# Nanobody mutations against a bacterial nuclease domain protein

The target is a bacterial Phage-Barnase-EndoU-ColicinE5/D-RelE like nuclease 2 domain-containing protein.

Target sequence: MTEQFFCSYLGSEVELTQERKKHILQRHPDLPTAYLELIADTLNQPDQVRRDVRFENTLLFSRWFATLRKGKYAVVAVVSDTFPLERHWIVTAYISRKITQGEIIWTRS

Starting nanobody (VHH), numbered sequentially: QVQLQESGGGLVAAGGSLRLSCAASGNVSSIRLIGWYRQAPGKERELVASILAGVLSSYADSVKGRFTISRDNAKNTVYLAMASLKPEDTAVYYCAAILRSSSGPRELREEDFDYWGQGTQVTVSS

Folding the sequences together gives this model.
Amino acid sequence: MTEQFFCSYLGSEVELTQERKKHILQRHPDLPTAYLELIADTLNQPDQVRRDVRFENTLLFSRWFATLRKGKYAVVAVVSDTFPLERHWIVTAYISRKITQGEIIWTRS
Amino acid sequence: QVQLQESGGGLVAAGGSLRLSCAASGNVSSIRLIGWYRQAPGKERELVASILAGVLSSYADSVKGRFTISRDNAKNTVYLAMASLKPEDTAVYYCAAILRSSSGPRELREEDFDYWGQGTQVTVSS
């Protein structure tokens, strides 16, 4: 079943397909069991948004979670299309101590 | 509350380039999406390019690779750079804006745009 997450920065829902969930868990086995809550919180209230200039219409949403071991960022990569149908979907998500990819385009004040 | 003013139209030879500008004024912080429509004589108005949140761009197949939409944050201006122009690009070009809207996937329809500019004529000679 496809999940939907509200993204405050985009003002729209972002989808996560079952195929993408499987991919994320396979690629990032260090994600906690509650990783869907991390994704939801990160999209709903990100700390920073970055543009991944390597790909068209790809944004990286990040949020710090002190509750993760030693504190870590959650990073959610979202691809968008706005024509003819506005659509946003998660291509990957992970946790990391630092974020080295992308250009910051927005920071929570 | 939002005013949009197009400029940059004119006559250009086939294969040439032209850059349209859409200057926004008024409550510009509320603009979520800017789109460029065009309407050729005897045809329906069509959306050819859009920019969401100033950074996410999309294009109709008929212009992909030839047109580029971009935004200058400092000037509240959206540009449509048109290259490799063809006679079939001849049309009145309109910029239009959607203010904050509800969430969820949706088709962008002409009636969803809250504000429109007056239009600028582009004529591509053969």

Every structure and outcome here is a computed prediction, and no binding has been measured.

Variant 1. S50K/S103T ranks far lower than the starting design. The binder's S50, in CDR2, had hydrogen-bonded to target T82, and S103, in CDR3, had rested against target E13. The variant cannot be placed reliably on the target, so there are no new contacts to compare. A long, charged lysine may fit poorly beside T82, but the two mutations cannot be judged separately.

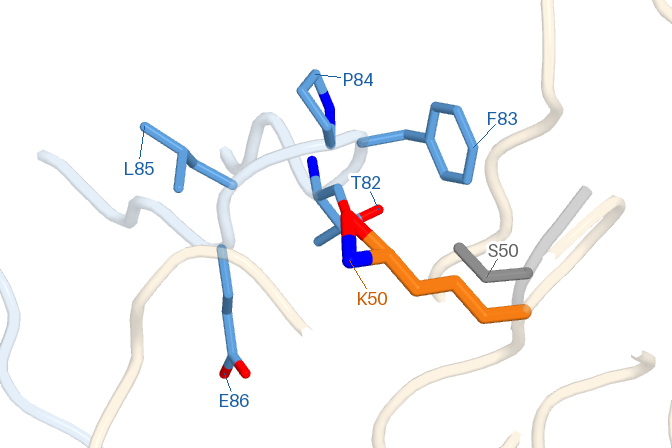
S50K beside target T82, F83, P84, L85 and E86, with the old side chain in gray, the new one in orange and target residues in blue. In every panel, a dashed line is a polar contact in that particular model; the text goes by what most predictions agree on, which may be fewer bonds.

Variant 2. R32S is predicted to destabilize the complex greatly. In CDR1, R32 forms a salt bridge with target E86 and donates a hydrogen bond to the backbone of target L10, linking two loops. Serine has neither the charge nor the reach for this, which probably explains why no dependable binding arrangement emerges.

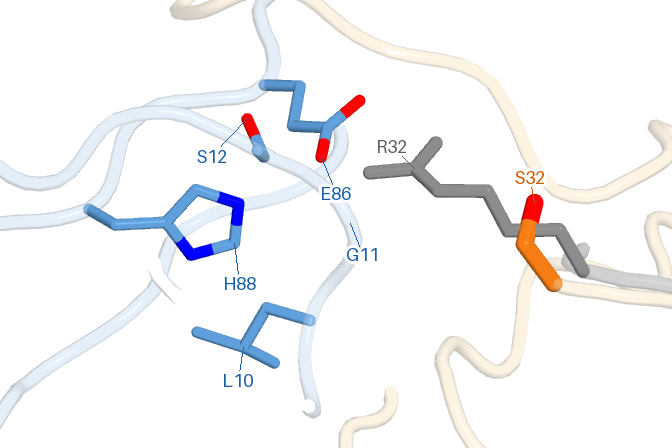
R32S with target L10, G11, S12, E86 and H88.

Variant 3. L56T is expected to be a much weaker binder. The CDR2 leucine lies against target N57, L59 and S80, and with threonine the position of the nanobody becomes uncertain. Shorter and more polar, threonine probably cannot cover the same surface.

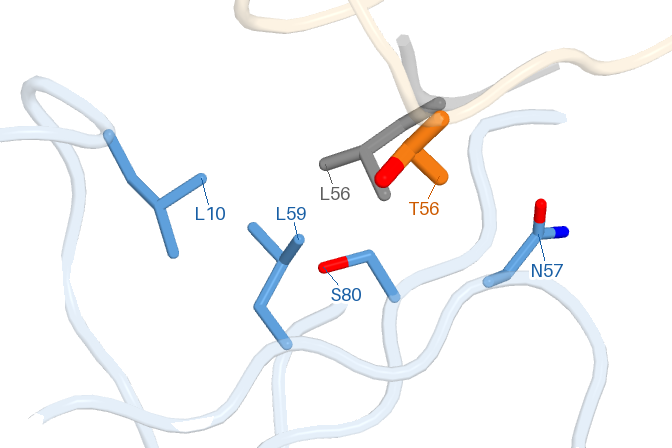
L56T with target L10, N57, L59 and S80.

Variant 4. S58G ranks far higher and becomes the current lead. In CDR2, S58 had hydrogen-bonded to target D81 and T82 and pressed against T82 and F83. Glycine instead bonds to T82 through its backbone. The binder's S57 backbone now does so too, and V55 reaches target L59, although S50 loses its bond to T82. Removing the side chain may let this stretch of backbone settle closer to the target, outweighing the lost bonds.

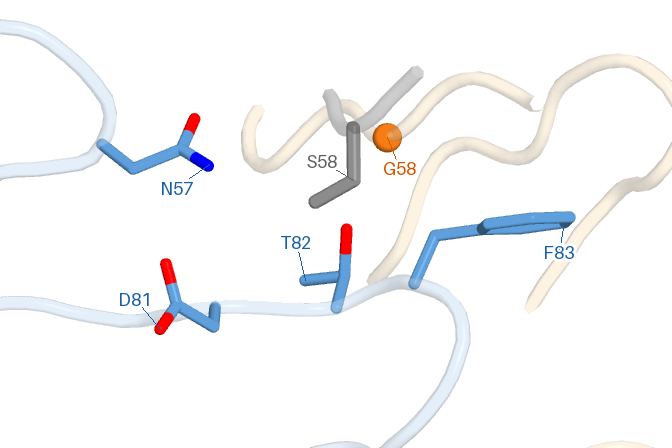
S58G with target N57, D81, T82 and F83.

Variant 5. R32N/A53E ranks much worse than the current lead and yields no trustworthy model of the complex. Asparagine cannot reproduce the salt bridge from R32 to target E86, while glutamate adds a charge in CDR2 where A53 only grazed target Y9. Given the R32S result, losing arginine could be explanation enough, and the effect of A53E remains unknown.

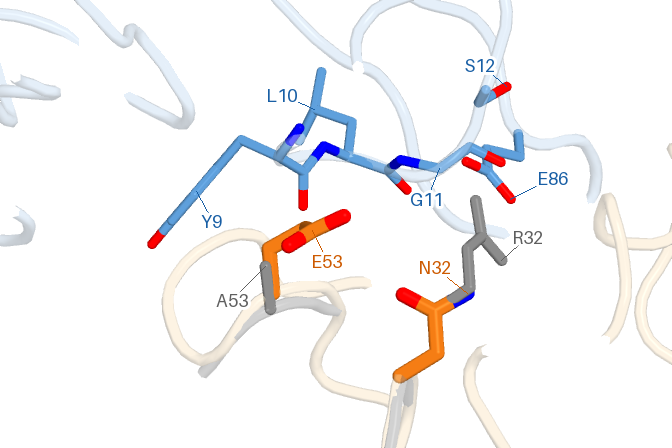
R32N/A53E laid onto the earlier design's pose, with target Y9, L10, G11, S12 and E86.

Variant 6. L56T, now combined with G58, again ranks far lower. The leucine still met target N57, L59 and S80 in the current lead, and replacing it once more leaves the binding geometry unresolved. The gain from G58 apparently does not make L56 dispensable.

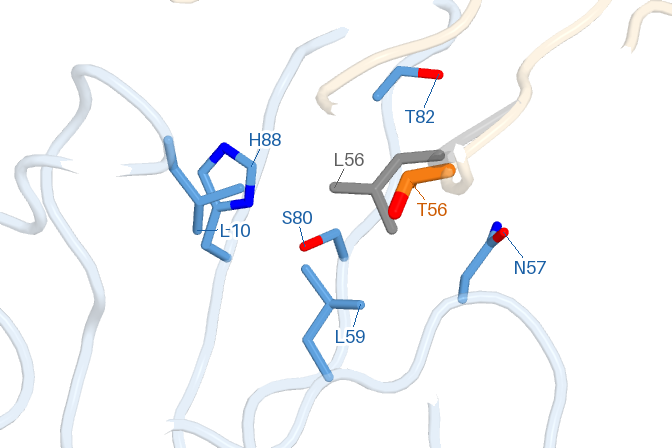
L56T with target L10, N57, L59, S80, T82 and H88.

Variant 7. L56M/P105H is predicted to be strongly destabilizing. M56 touches target N57, L59 and S80 just as leucine did. In CDR3, P105 had skimmed target S12, E13 and E86, and histidine stays similarly peripheral, near S12 and E86. The contacts do not explain the drop. Methionine's flexibility or the loss of proline's restraint on the loop could each contribute.

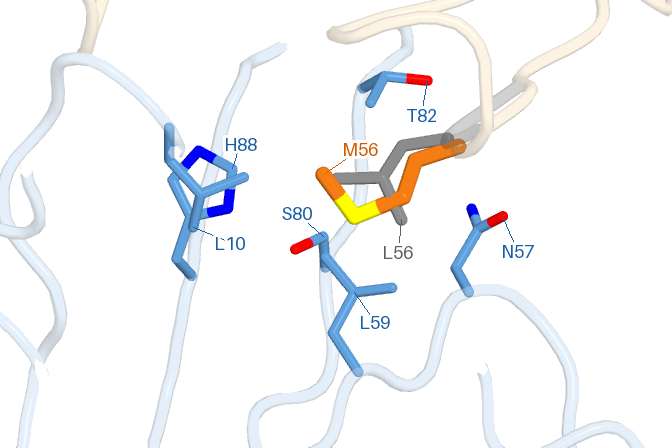
L56M with target L10, N57, L59, S80, T82 and H88.

Variant 8. With L52Y/V55D, both in CDR2, the nanobody is expected to be a far weaker binder. Y52 keeps leucine's contacts with target T82 and E86 and adds H88. D55, however, gives up valine's hydrophobic partners, target L59 and I105, and only brushes R51 and N57. The binder's S50 and G54 gain hydrogen bonds, but R32 loses its bond to the target L10 backbone and L56 leaves S80. The new polar contacts seem poor compensation, though either mutation could be responsible.

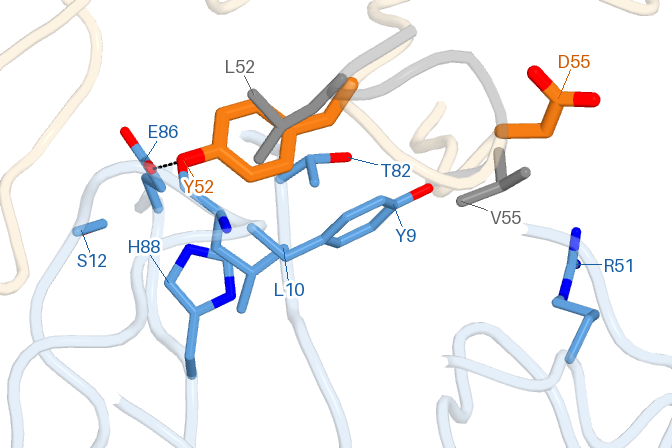
L52Y/V55D with target Y9, L10, S12, R51, T82, E86 and H88.

Variant 9. R32Y ranks lower than the current lead. Tyrosine lies against target E86 and hydrogen-bonds to it, but the salt bridge and the bond to the target L10 backbone are gone. A long neutral side chain appears to do only part of arginine's job.

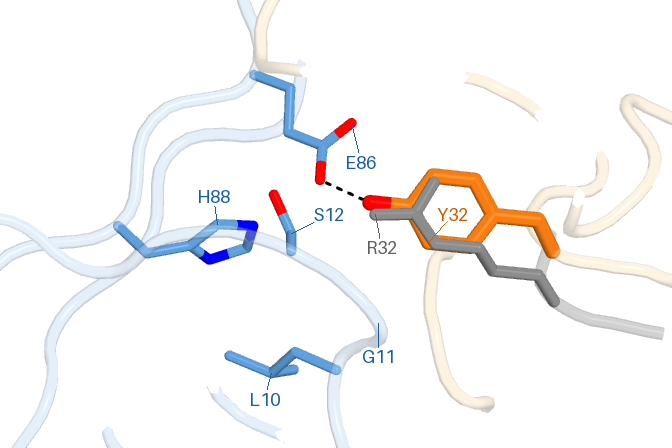
R32Y with target L10, G11, S12, E86 and H88.

Variant 10. R32K is expected to be a weaker binder. Lysine preserves the salt bridge to target E86 but hydrogen-bonds to S12 in place of the L10 backbone. Elsewhere, the binder's S50 gains bonds to target T82, and L52 reaches H88. Positive charge alone thus seems insufficient: arginine's broad guanidinium group may be what allows it to hold both E86 and L10.

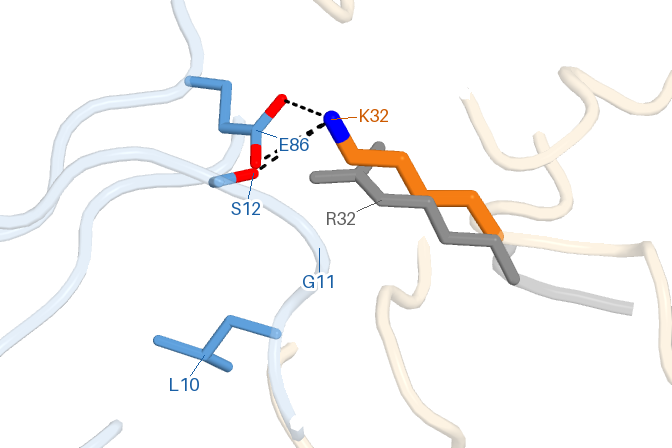
R32K with target L10, G11, S12 and E86.

Variant 11. L108Q leaves the ranking essentially unchanged and is not kept. In the current lead, this CDR3 leucine makes only glancing contact with target T82 and P84. Glutamine hydrogen-bonds to the T82 backbone, and the binder's R100 gains a bond to the target Y9 backbone. Such bonds may bring little net benefit because they replace bonds to water.

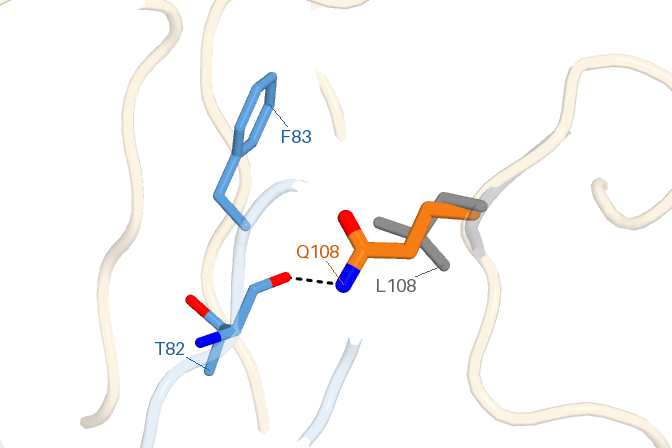
L108Q with target T82 and F83.

Variant 12. A53V/L56F ranks far worse. Where alanine hardly reached target Y9, V53 sits against both Y9 and L10. F56 retains leucine's partners and adds target T82. Meanwhile, the binder's V55 loses target L59 and I105, and the S57 backbone loses its bond to target N57. The bulky ring may displace its CDR2 neighbors, although this pair does not isolate its effect.

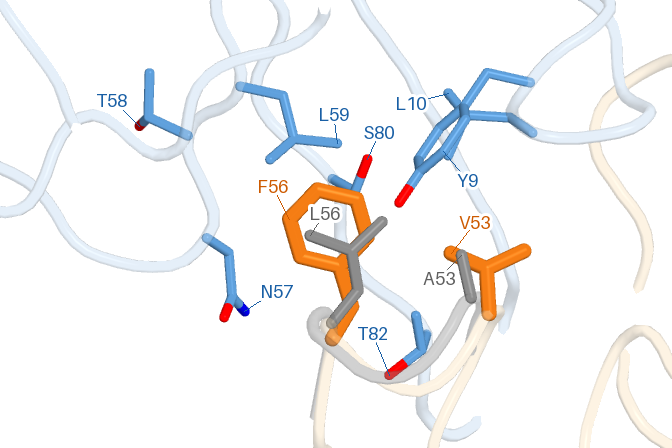
A53V/L56F with target Y9, L10, N57, T58, L59, S80 and T82.

Variant 13. A53N is predicted to stabilize the complex, and it joins G58 in the current lead. Asparagine turns alanine's faint contact with target Y9 into a close one and hydrogen-bonds to the Y9 backbone, while the binder's V55 slips away from target L59. There seems to be space beside Y9 that a somewhat larger side chain can usefully fill.

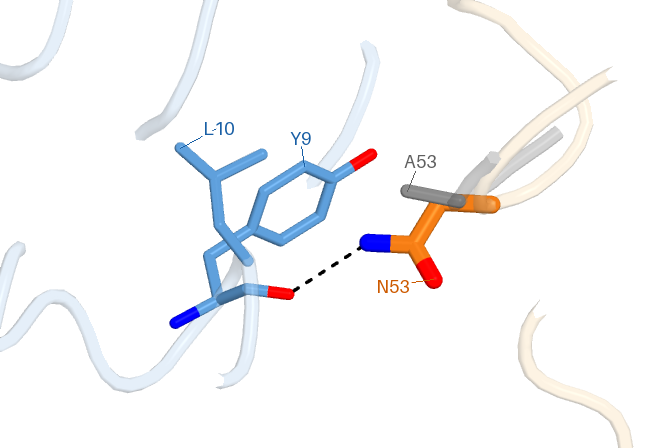
A53N with target Y9 and L10.

Variant 14. L56S is expected to be a much weaker binder, and its placement on the target is unreliable. Serine removes most of the nonpolar bulk that met target N57, L59 and S80. As with threonine, a small polar group probably leaves this patch uncovered.

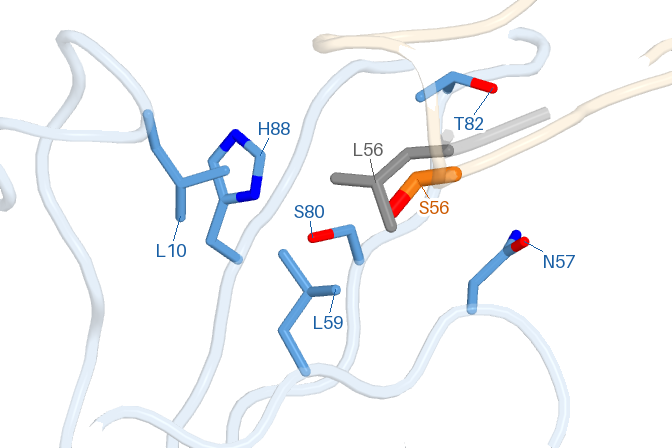
L56S with target L10, N57, L59, S80, T82 and H88.

Variant 15. L52R ranks far below the current lead. Leucine had rested against target T82 and E86. The new arginine takes over the E86 salt bridge and the L10 backbone bond, and the binder's R32 loses both. In CDR3, S101 and S102 gain contacts around target G11 and S12, while E107 leaves target L85. The two arginines appear to compete for one site, so leucine's packing is sacrificed for interactions the binder already had.

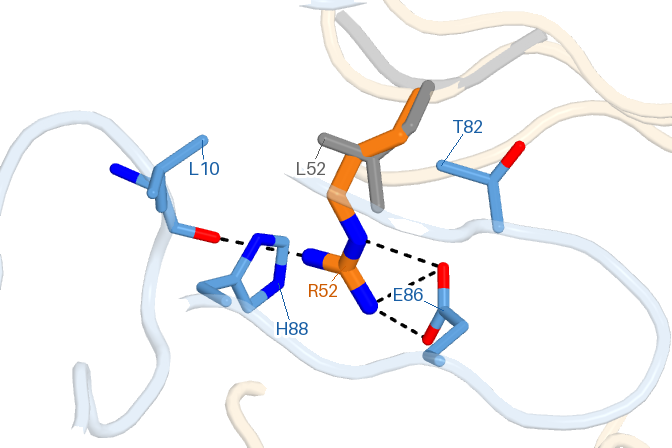
L52R with target L10, T82, E86 and H88.

Variant 16. L56F on its own is predicted to destabilize the complex severely. No convincing arrangement replaces the one in which leucine met target N57, L59 and S80. This supports phenylalanine as a cause of the drop in variant 12. With smaller and larger replacements both faring badly, the site seems to select for shape as well as hydrophobicity.

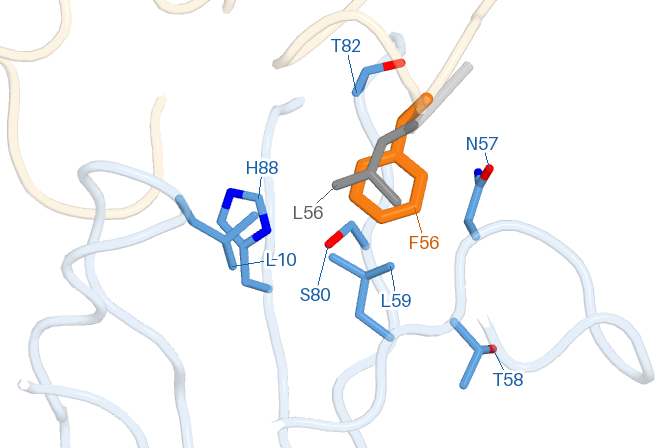
L56F with target L10, N57, T58, L59, S80, T82 and H88.

Variant 17. S101N ranks about level with the current lead, which stays as it is. Neither serine nor asparagine at this CDR3 position makes lasting contact with the target, so exchanging one polar group for another presumably matters little.

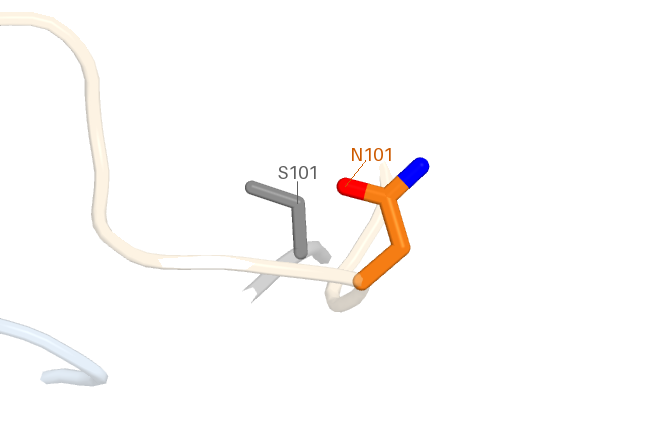
S101N, with no target residue close enough to be drawn.

Variant 18. S50L/N53V ranks better and becomes the current lead, retaining G58. S50 had only light contact with target T82 and F83, whereas leucine nestles against both. V53 gives up asparagine's hydrogen bond to the target Y9 backbone but lies against Y9 and L10. The binder's V55 regains target L59, and L56 loses S80. Better nonpolar coverage plausibly explains the gain, but the credit belongs to the pair.

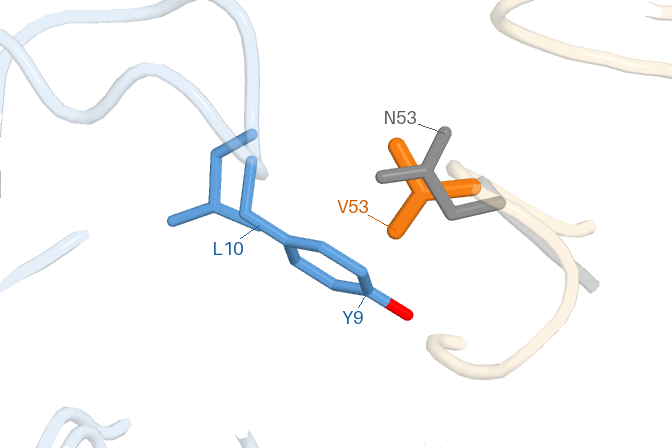
N53V with target Y9 and L10.

Variant 19. L33I/L50S is expected to be a weaker binder and is not kept. In CDR1, L33 had no persistent target contact, and isoleucine only just reaches target E86. Restoring serine at position 50 loosens the contact with target T82 and F83. That is consistent with a benefit from L50, though L33I may also contribute to the decline.

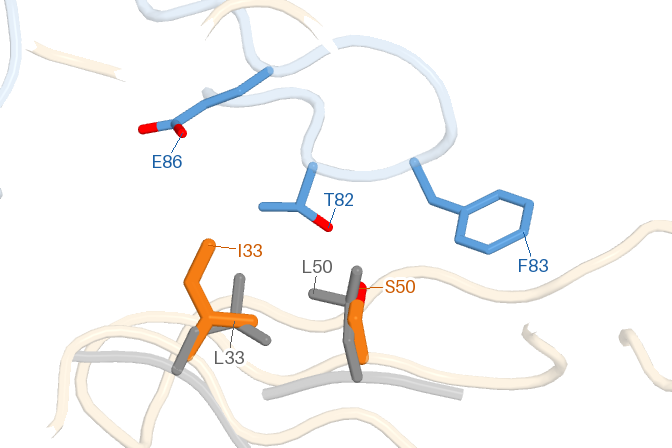
L33I/L50S with target T82, F83 and E86.

The best design overall is variant 18, which carries S50L/A53V/S58G relative to the start. It ranks far higher than the starting nanobody, and its interface is predicted with confidence.

Final sequence: QVQLQESGGGLVAAGGSLRLSCAASGNVSSIRLIGWYRQAPGKERELVALILVGVLSGYADSVKGRFTISRDNAKNTVYLAMASLKPEDTAVYYCAAILRSSSGPRELREEDFDYWGQGTQVTVSS

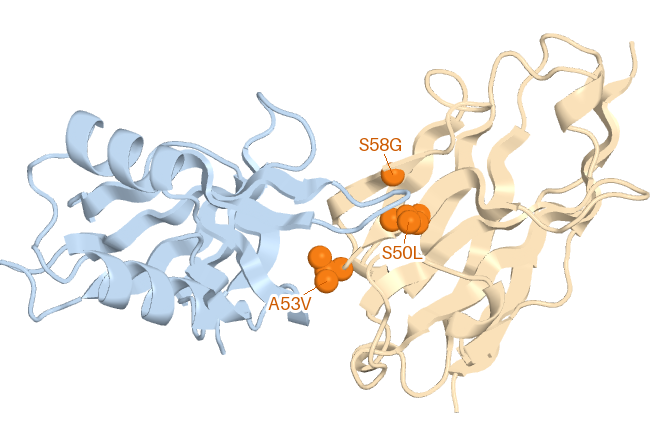
The final complex, with the target in pale blue, the binder in pale orange and the side chains that differ from the start as orange spheres.

The predictions favor an interface carried mainly by CDR2 and anchored by R32 in CDR1, which links target E86 to the L10 backbone. Within CDR2, they favor leucine at 56 against target N57 and L59, and glycine at 58, where the backbones of residues 57 and 58 bond to T82. Position 53 suits a modest side chain beside target Y9, either asparagine or, alongside L50, valine.

The best model also places nonpolar side chains at L50 against target T82 and F83, at L52 against T82 and E86, and at V55 against L59 and I105, although none of these preferences is fully isolated. Framework L47 and A60 flank target F83. From CDR3, R100 bonds to the target Y9 backbone, R106 pairs backbones with E86, and E107 rests against L85. These framework and CDR3 roles are untested by mutation, while the changes tried at 101 and 108 make little difference.

The predictions argue against replacing R32, even with lysine, against small polar or aromatic residues at 56, and against a competing arginine at 52. Charges at 50, 53 or 55 also warrant caution, though each appears only in a double mutant. Extra hydrogen bonds are not expected to help when they come at the cost of the arginine anchor or the close fit of CDR2.